Interviewer: The target is a cytoplasmic protein from an unclassified Candidatus Omnitrophota, possibly just one domain of it.

Target sequence: MVIGTLQLELRFHKPRSLKEKRVLLKSLTARIRKQFNVSIAELDGMDVWQRSRVAIAAVGRGRSSVNRNLDYVLDFIHEERQIEITKQQMELL

Starting nanobody, numbered sequentially along the chain: QVQLQESGGGLVQAGGSLRLSCAASGNILSDNTNGWYRQAPGKEREFVAAILRSGSTNYADSVKGRFTISRDNAKNTVYLQMNSLKPEDTAVYYCASLANGYWGQGTQVTVSS

Predicted starting complex, target first:
Amino acid sequence: MVIGTLQLELRFHKPRSLKEKRVLLKSLTARIRKQFNVSIAELDGMDVWQRSRVAIAAVGRGRSSVNRNLDYVLDFIHEERQIEITKQQMELL
Amino acid sequence: QVQLQESGGGLVQAGGSLRLSCAASGNILSDNTNGWYRQAPGKEREFVAAILRSGSTNYADSVKGRFTISRDNAKNTVYLQMNSLKPEDTAVYYCASLANGYWGQGTQVTVSS
């Protein structure tokens, strides 16, 4: 059994208010939960409109499959034009 | 046994360039997210750049526009091109194959003013 964790810092380019950022983040997290077998939570930045820190967790049988699933999540986030990944840290347990 | 080996570090003047290389023994770079991290004395190790399985890249804010990560799958090597170097870039630079938990030993980069 392998547990993978992925911590990200996200920068938001377009929002002009905290409400706009929260809408974008909620939309992103909902889409991630729908498309990928992962857990995702916001860890920090709830009061800042330009950035957020999030954590993602996946479980699987092997390191390669867990890594692949977390990499797919990274690619999905990378495709979001309004969001840039400015920190990332992945660990497999 | 898989190992990562960094090379290309050294002393350079501010405004200069260096290219770091990370060679792997074994087939661990081409199908995984790879990254560069750095640690200055008395500071925590920090993210510099990552190249994803897809070939997409992410950068820390402090290096964006100056540093470029790339991967040569045929040579099983990851590179970090560092341009417009600043004294605050001085650190030990580590490459990593994060999904497998492998880290190199590090290479010193020193940028003098």
């Amino acid at each position: 059994m392998v547990i993978g964790t992925l911590q990200l810092e996200l920068r938001f380019h377009k929002p002009r208010s905290l409400k706009e950022k929260r809408v974008l983040l909620k939309s992103l997290t909902a889409r991630i939960r729908k498309q990928f077998n992962v857990s995702i939570a916001e860890l920090d930045g709830m009061d800042v409109w330009q950035r957020s820190r999030v954590a993602i967790a996946a479980v699987g049988r092997g390191r390669s499959s867990v890594n692949r699933n977390l990499d797919y999540v990274l690619d999905f986030i990378h495709e979001e034009r309004q969001i840039e990944i400015t920190k990332q840290q992945m660990e497999l347990l | 046994q898989v190992q990562l080996q960094e090379s290309g570090g050294g002393l350079v003047q501010a405004g200069g360039s260096l290219r770091l290389s990370c060679a792997a023994s074994g087939n661990i770079l081409s199908d995984n997210t790879n990254g560069w991290y750095r640690q200055a004395p008395g500071k925590e190790r920090e993210f510099v750049a990552a190249i994803l399985r897809s070939g997409s890249t992410n950068y820390a804010d402090s290096v964006k526009g100056r540093f470029t990560i790339s991967r040569d799958n045929a040579k099983n090597t990851v590179y970090l091109q560092m341009n417009s170097l600043k004294p605050e870039d001085t650190a030990v630079y580590y490459c990593a194959s994060l999904a497998n938990g492998y880290w190199g030993q590090g290479t010193q980069v020193t940028v003098s003013s």

Designer: Every structure and effect on binding here is a computer prediction, not a measurement.

Interviewer: Suppose the binder takes N32Y in CDR1, S54R in CDR2 and L98T in CDR3. Asn32 hydrogen-bonds to the target's Asn67, Ser54 to its Asp75, and Leu98 grazes its Met90. What happens?

Designer: Predicted binding improves, and this variant becomes the template. Tyr32 lies against the target's Arg63, Ser64, Asn67 and Leu92. Arg54 forms a salt bridge with Asp75 and rests on Tyr72, while Thr98 hydrogen-bonds to Arg63 and Asn67 and meets Met90 and Leu92. Broader packing and charge pairing may both contribute, but no substitution can be credited alone.

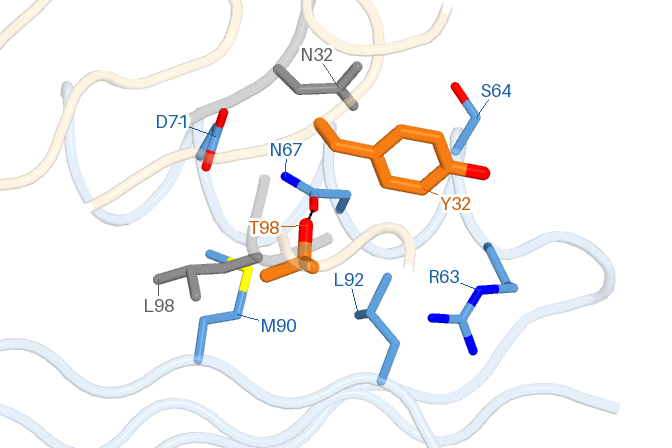
L98T and N32Y near the target's Arg63, Asn67 and Leu92, with old side chains gray, new ones orange and target residues blue. Only one of the repeated predictions is pictured each time, with dashes for its possible hydrogen bonds; the description keeps to bonds found in a majority of the models.

Interviewer: Rate L52I with T57K, both in CDR2: helps, hurts or neutral? Leu52 sits against the target's Asp71 and Leu74, and Thr57's backbone bonds to its His78.

Designer: Neutral in the prediction, so the template stays. Ile52 touches the same residues, and Lys57 keeps the bond, which needs no particular side chain. Isoleucine seems an adequate stand-in for leucine here.

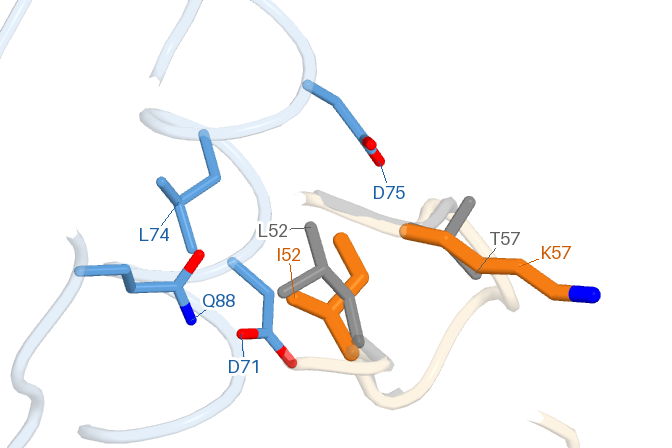
L52I and T57K, with the target's Asp71, Leu74 and Asp75.

Interviewer: Were the binder to carry S56T and A99G, how would it fare? Ser56 in CDR2 hydrogen-bonds to the target's Asp75, and the backbone of Ala99 in CDR3 to its Arg63.

Designer: Likely better than the template, which it replaces. Both bonds survive, and Thr56 also leans on the target's His78, though the binder's Thr57 loses its bond there. Threonine's extra methyl may add packing without sacrificing the hydroxyl, but Gly99 could matter too.

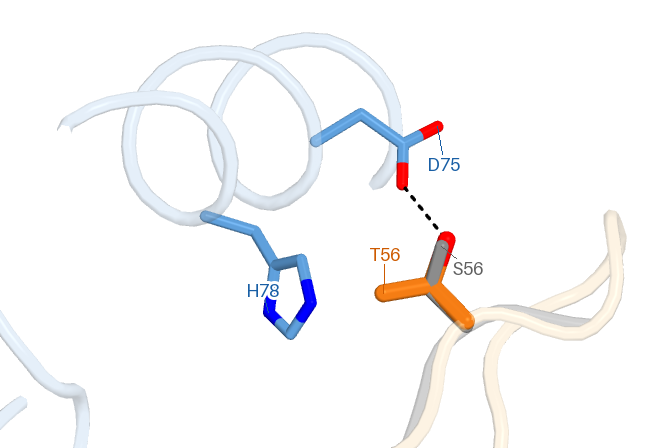
S56T beside the target's Asp75 and His78.

Interviewer: Suppose we introduce T33S and G101E. Thr33 in CDR1 hydrogen-bonds to the target's Asn67 and Asp71 and touches Met90. Gly101 in CDR3 only brushes its Arg63.

Designer: Binding would probably weaken sharply, and no reliable bound arrangement emerges. Serine lacks the methyl that may seat Thr33, and glutamate may strain a loop that needs glycine. Either could be responsible.

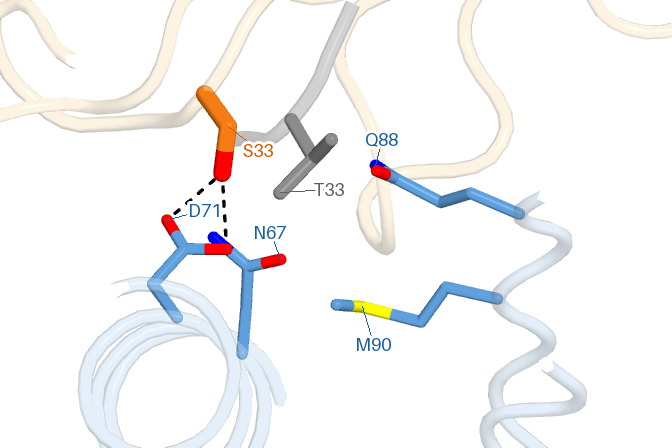
T33S with the target's Asn67, Asp71 and Met90.

Interviewer: How do you rate T33N with R53S? Thr33 has those same contacts. Arg53 in CDR2 lies against the target's like-charged Arg68, and its backbone bonds to Asp71.

Designer: The pair is predicted to hurt badly. Asn33 keeps most of threonine's contacts but loses the side-chain bond to the target's Asn67. Ser53 adds a bond to Asp71 but leaves Arg68, and the binder's Tyr32 slips off the target's Leu92. Lost fit may outweigh any relief from charge repulsion.

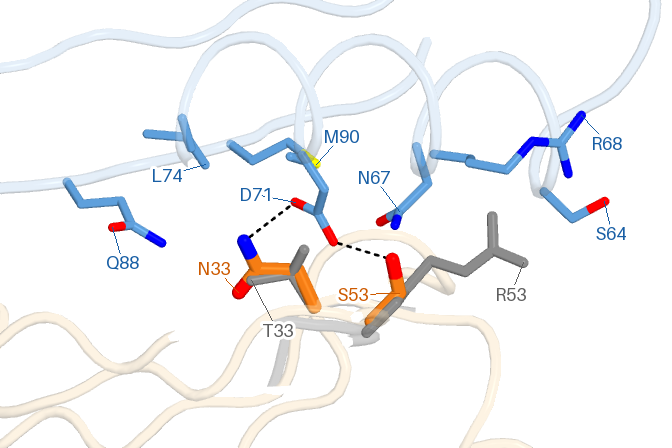
T33N and R53S near the target's Asn67, Arg68 and Asp71.

Interviewer: How would Y32A, N58G and T98I fare together? Tyr32 covers the target's Arg63, Ser64, Asn67 and Leu92. Asn58 in CDR2 hydrogen-bonds to its His78 and Gln88 and touches Ile85, while Thr98 rests on Met90.

Designer: Likely far worse than the template, with no dependable placement on the target. Removing an aromatic ring, an amide and a hydroxyl at once probably strips away too much, though I cannot divide the blame.

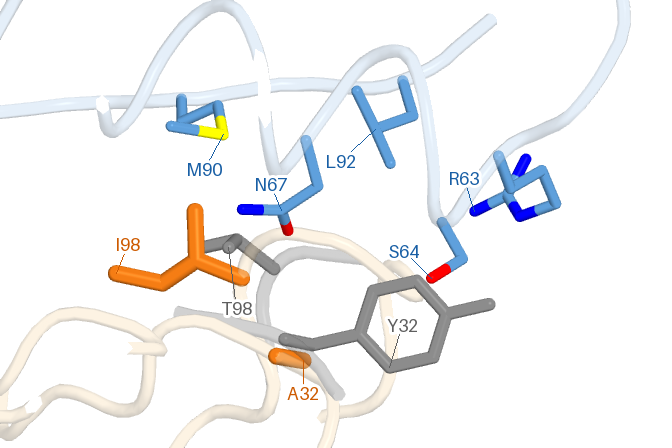
T98I and Y32A laid onto the template's pose, near the target's Arg63, Asn67, Met90 and Leu92.

Interviewer: Suppose the binder gets L52A and N58L. Leu52 contacts the target's Asp71 and Leu74, and Asn58 links its His78 and Gln88.

Designer: Expected binding drops steeply, and the complex has no trustworthy pose. Alanine offers less packing surface, and leucine's side chain cannot make asparagine's hydrogen bonds. This variant cannot separate those effects.

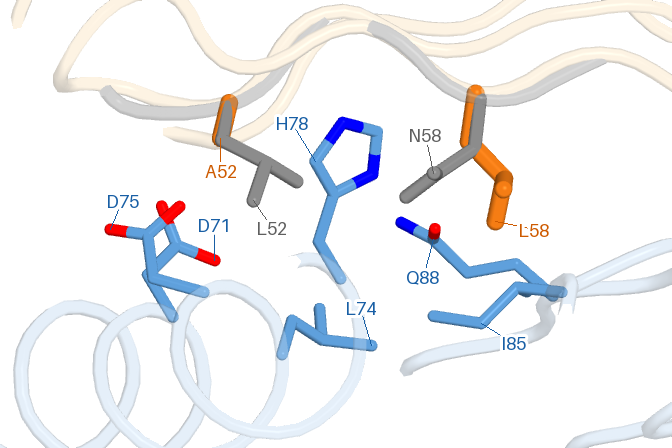
N58L and L52A laid onto the template's pose, with the target's Leu74, His78 and Gln88.

Interviewer: Then rate L52A alone, at that same spot against the target's Asp71 and Leu74.

Designer: It hurts greatly in the prediction. Ala52 still touches Asp71 but no longer reaches Leu74, so hydrophobic contact with that helix appears important. This substitution could explain the previous loss by itself, leaving the effect of N58L unknown.

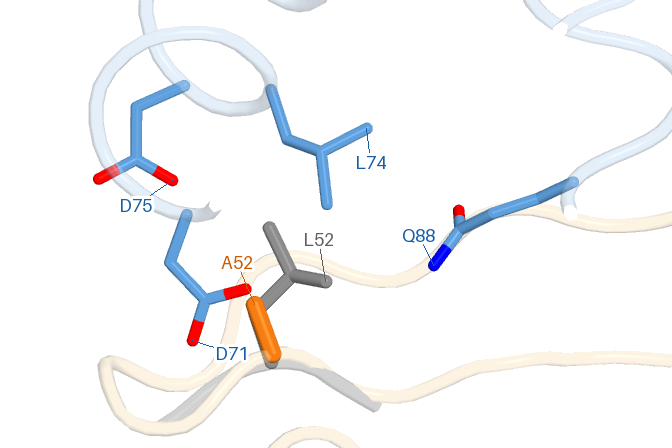
L52A with the target's Asp71, Leu74 and Asp75.

Interviewer: Were the binder to carry Y59I, how would it compare? Tyr59 in CDR2 only skims the target's Ile85 and Thr86.

Designer: Likely worse than the template. Ile59 still grazes Ile85, but contacts vanish elsewhere, including those from the binder's Thr98 to the target's Met90 and from Gly99 to Arg63. Local contacts don't explain this. Perhaps the tyrosine supports the nanobody's own shape.

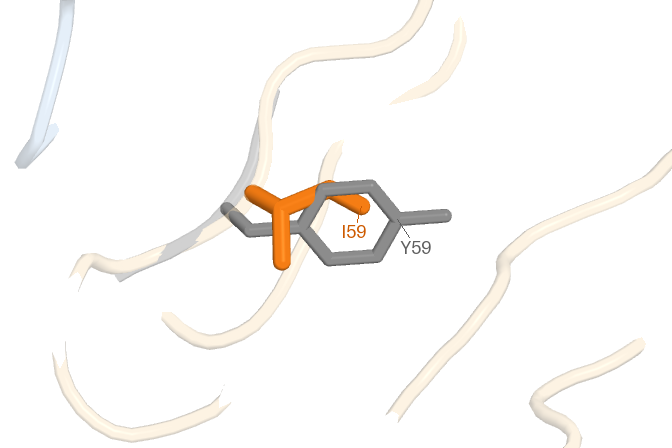
Y59I, with no target residue close enough to be drawn.

Interviewer: Suppose we make A50D in CDR2, where alanine makes only glancing contact with the target's Gln88.

Designer: Binding would probably fall a long way, with no convincing docked structure. A larger, charged side chain may be hard to accommodate there, especially if it is shielded from water.

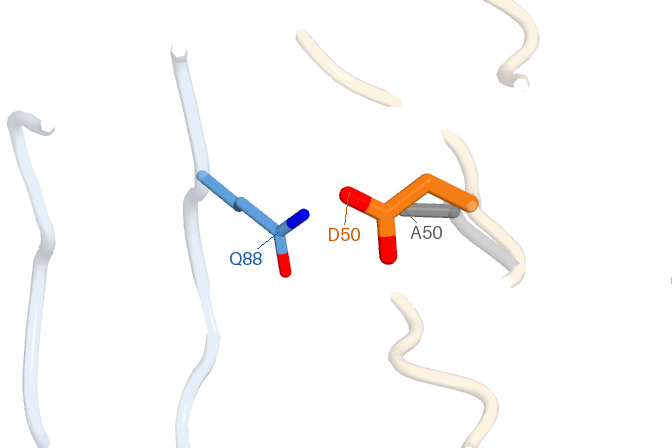
A50D laid onto the template's pose, beside the target's Gln88.

Interviewer: Does R53L help, hurt or do neither? Arg53 still lies against the target's Arg68, with its backbone bonded to Asp71.

Designer: It is predicted to help, and gives us a new template. Leu53 keeps the backbone bond and nestles against both residues, while the binder's Leu52 and Arg54 gain packing with the target's Asp75. Leucine plausibly removes the repulsion while covering the carbon stretch of Arg68, which the earlier serine did not do.

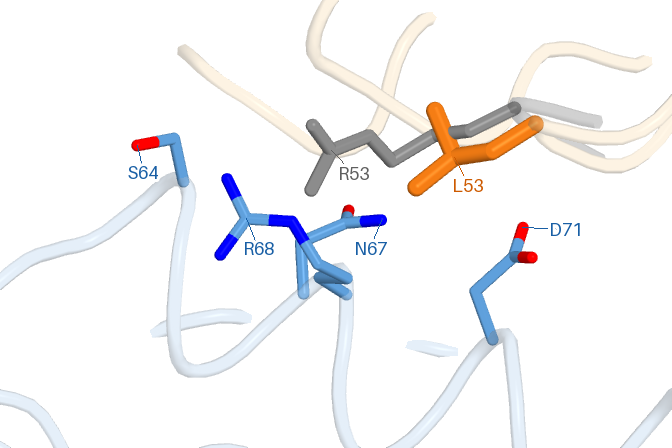
R53L beside the target's Arg68 and Asp71.

Interviewer: How would Y32R with T98V fare? Tyr32 spans the target's Arg63, Ser64, Asn67 and Leu92, and Thr98 now bonds to Asn67 and touches Met90.

Designer: Likely much worse than the template. Arg32 trades the ring's broad contact for a hydrogen bond to the target's Ser64 and brings positive charge near Arg63. Val98 meets Met90 and Leu92 but has no hydroxyl for Asn67. Both changes could contribute.

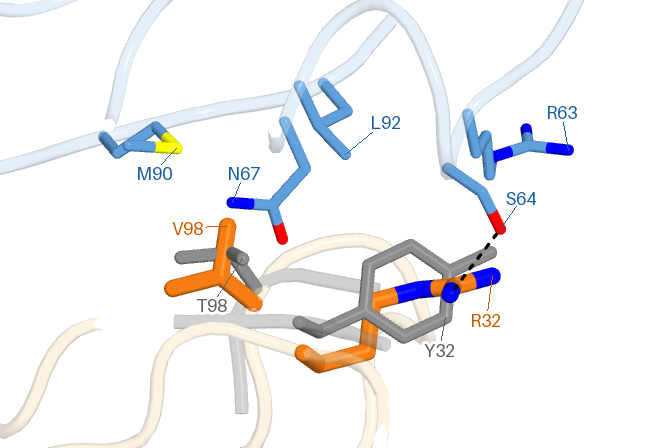
Y32R and T98V near the target's Arg63, Ser64, Asn67 and Met90.

Interviewer: Suppose CDR2 takes L52T, R54W and N58S. Leu52 touches the target's Asp71, Leu74 and Asp75. Arg54 pairs with Asp75 and rests on Tyr72, and Asn58 bonds to His78 and Gln88.

Designer: Binding would probably weaken. Ser58 preserves asparagine's contacts, but Thr52 loses the target's Asp75. Trp54 spreads over Arg68, Asp71, Tyr72 and Asp75 without a salt bridge. Its extra surface may not make up for the lost charge pair and the smaller residue at 52.

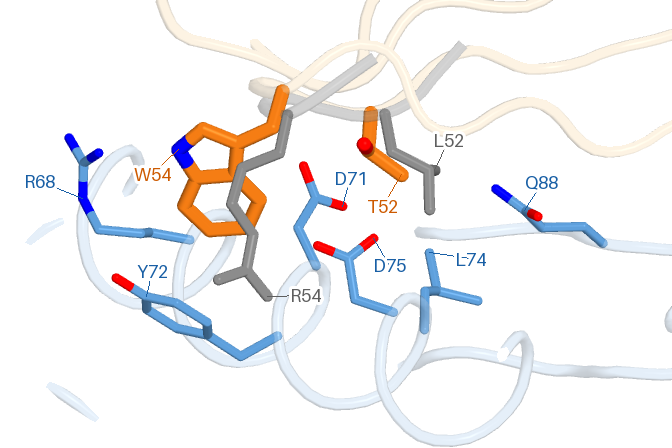
R54W and L52T with the target's Asp71, Tyr72, Leu74 and Asp75.

Interviewer: Rate Y32F, R54G and N100L. Tyr32 covers the target's patch around Asn67, Arg54 engages its Tyr72 and Asp75, and Asn100 in CDR3 just brushes Arg63.

Designer: Together they hurt severely in the prediction. Phe32 keeps the ring's contacts and Leu100 stays marginal, whereas Gly54 has no lasting contact with the target. Losing the arginine is the likeliest cause, although it is not isolated.

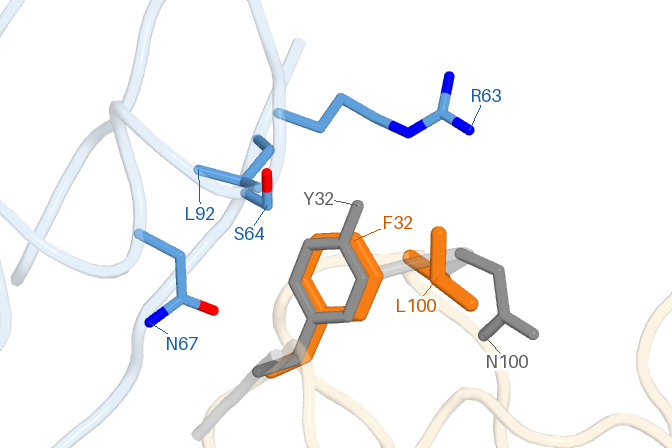
Y32F and N100L near the target's Arg63, Ser64, Asn67 and Leu92.

Interviewer: Were the binder to carry L53F and Y59S, how would it do? Leu53 lies on the target's Arg68 and Asp71, and Tyr59 skims its Ile85 and Thr86.

Designer: Likely worse than the template. Phe53 additionally reaches the target's Tyr72 and Ser59 stays peripheral, but the binder's Leu52 and Arg54 lose packing with Asp75. The ring may displace its neighbours, or replacing Tyr59 may be costly again.

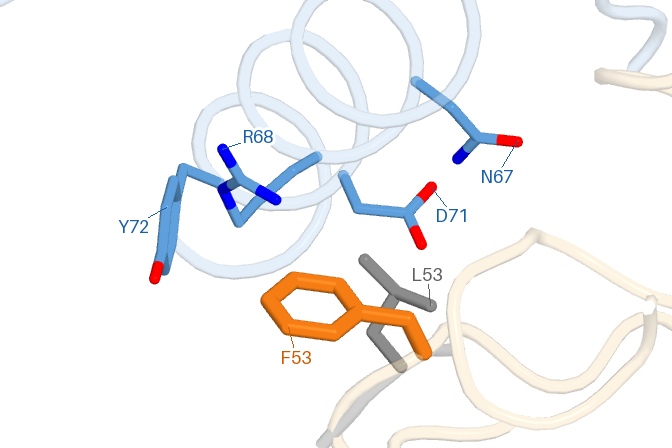
L53F with the target's Arg68, Asp71 and Tyr72.

Interviewer: Suppose we combine Y32R and G99Y. Tyr32 lies across the target's Arg63, Ser64, Asn67 and Leu92, and Gly99's backbone bonds to Arg63.

Designer: Predicted binding weakens greatly. Arg32 again makes only a bond to the target's Ser64, and Tyr99 rests against Arg63 without the backbone bond. Both Y32R variants also pull the binder's Thr33 off the target's Met90, which casts suspicion on the arginine, though it never appears alone.

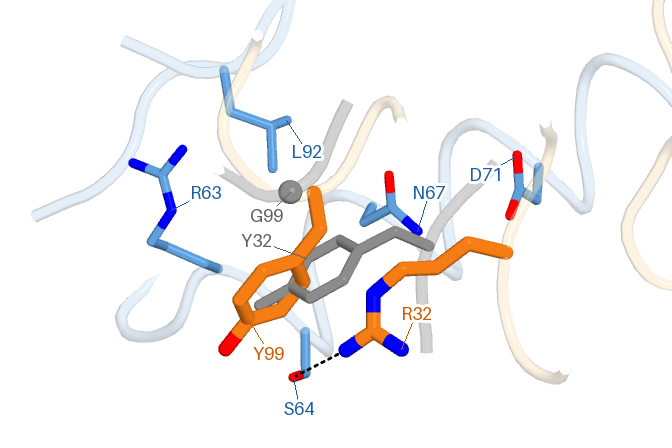
Y32R and G99Y near the target's Arg63, Ser64 and Asn67.

Interviewer: Which design comes out best overall?

Designer: The template carrying N32Y, R53L, S54R, S56T, L98T and A99G. It is predicted to bind far better than the starting nanobody, with a confidently modelled interface.

Its sequence: QVQLQESGGGLVQAGGSLRLSCAASGNILSDYTNGWYRQAPGKEREFVAAILLRGTTNYADSVKGRFTISRDNAKNTVYLQMNSLKPEDTAVYYCASTGNGYWGQGTQVTVSS

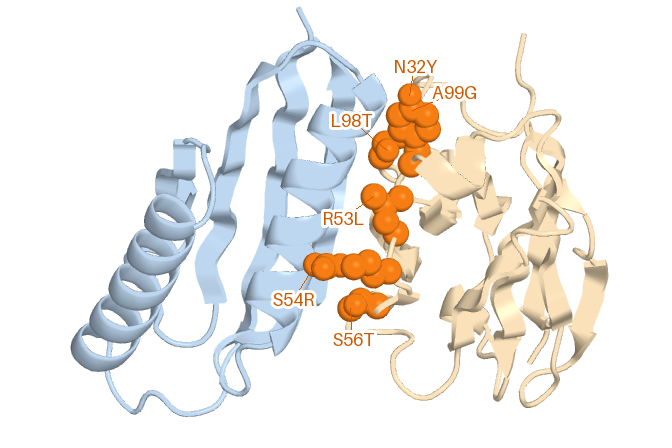
The whole final complex, with the target pale blue, the binder pale orange and side chains that differ from the start as orange spheres.

Interviewer: What does this target want from a binder?

Designer: The predictions favor a close fit along its helix from Arg63 to His78. On the binder, that means an aromatic ring at 32, threonines at 33 and 98 to bond with the target's Asn67 and touch Met90, and a small residue at 99 whose backbone reaches Arg63. In CDR2, they favor leucine or possibly isoleucine at 52, leucine at 53 against the target's Arg68, Arg54 and Thr56 for its Asp75, and a hydrogen-bonding side chain at 58 for His78 and Gln88.

The binder's framework holds the neighbouring strands, with Tyr37 and Phe47 at the target's Gln88, Asp61 paired with Arg11, and Lys64 with Glu84, though none of these is varied.

Single substitutions argue most clearly against alanine at binder position 52, aspartate at 50, arginine at 53 and isoleucine in place of Tyr59. Combined substitutions suggest, less firmly, avoiding arginine at 32, changes to Thr33 and loss of the salt bridge at 54.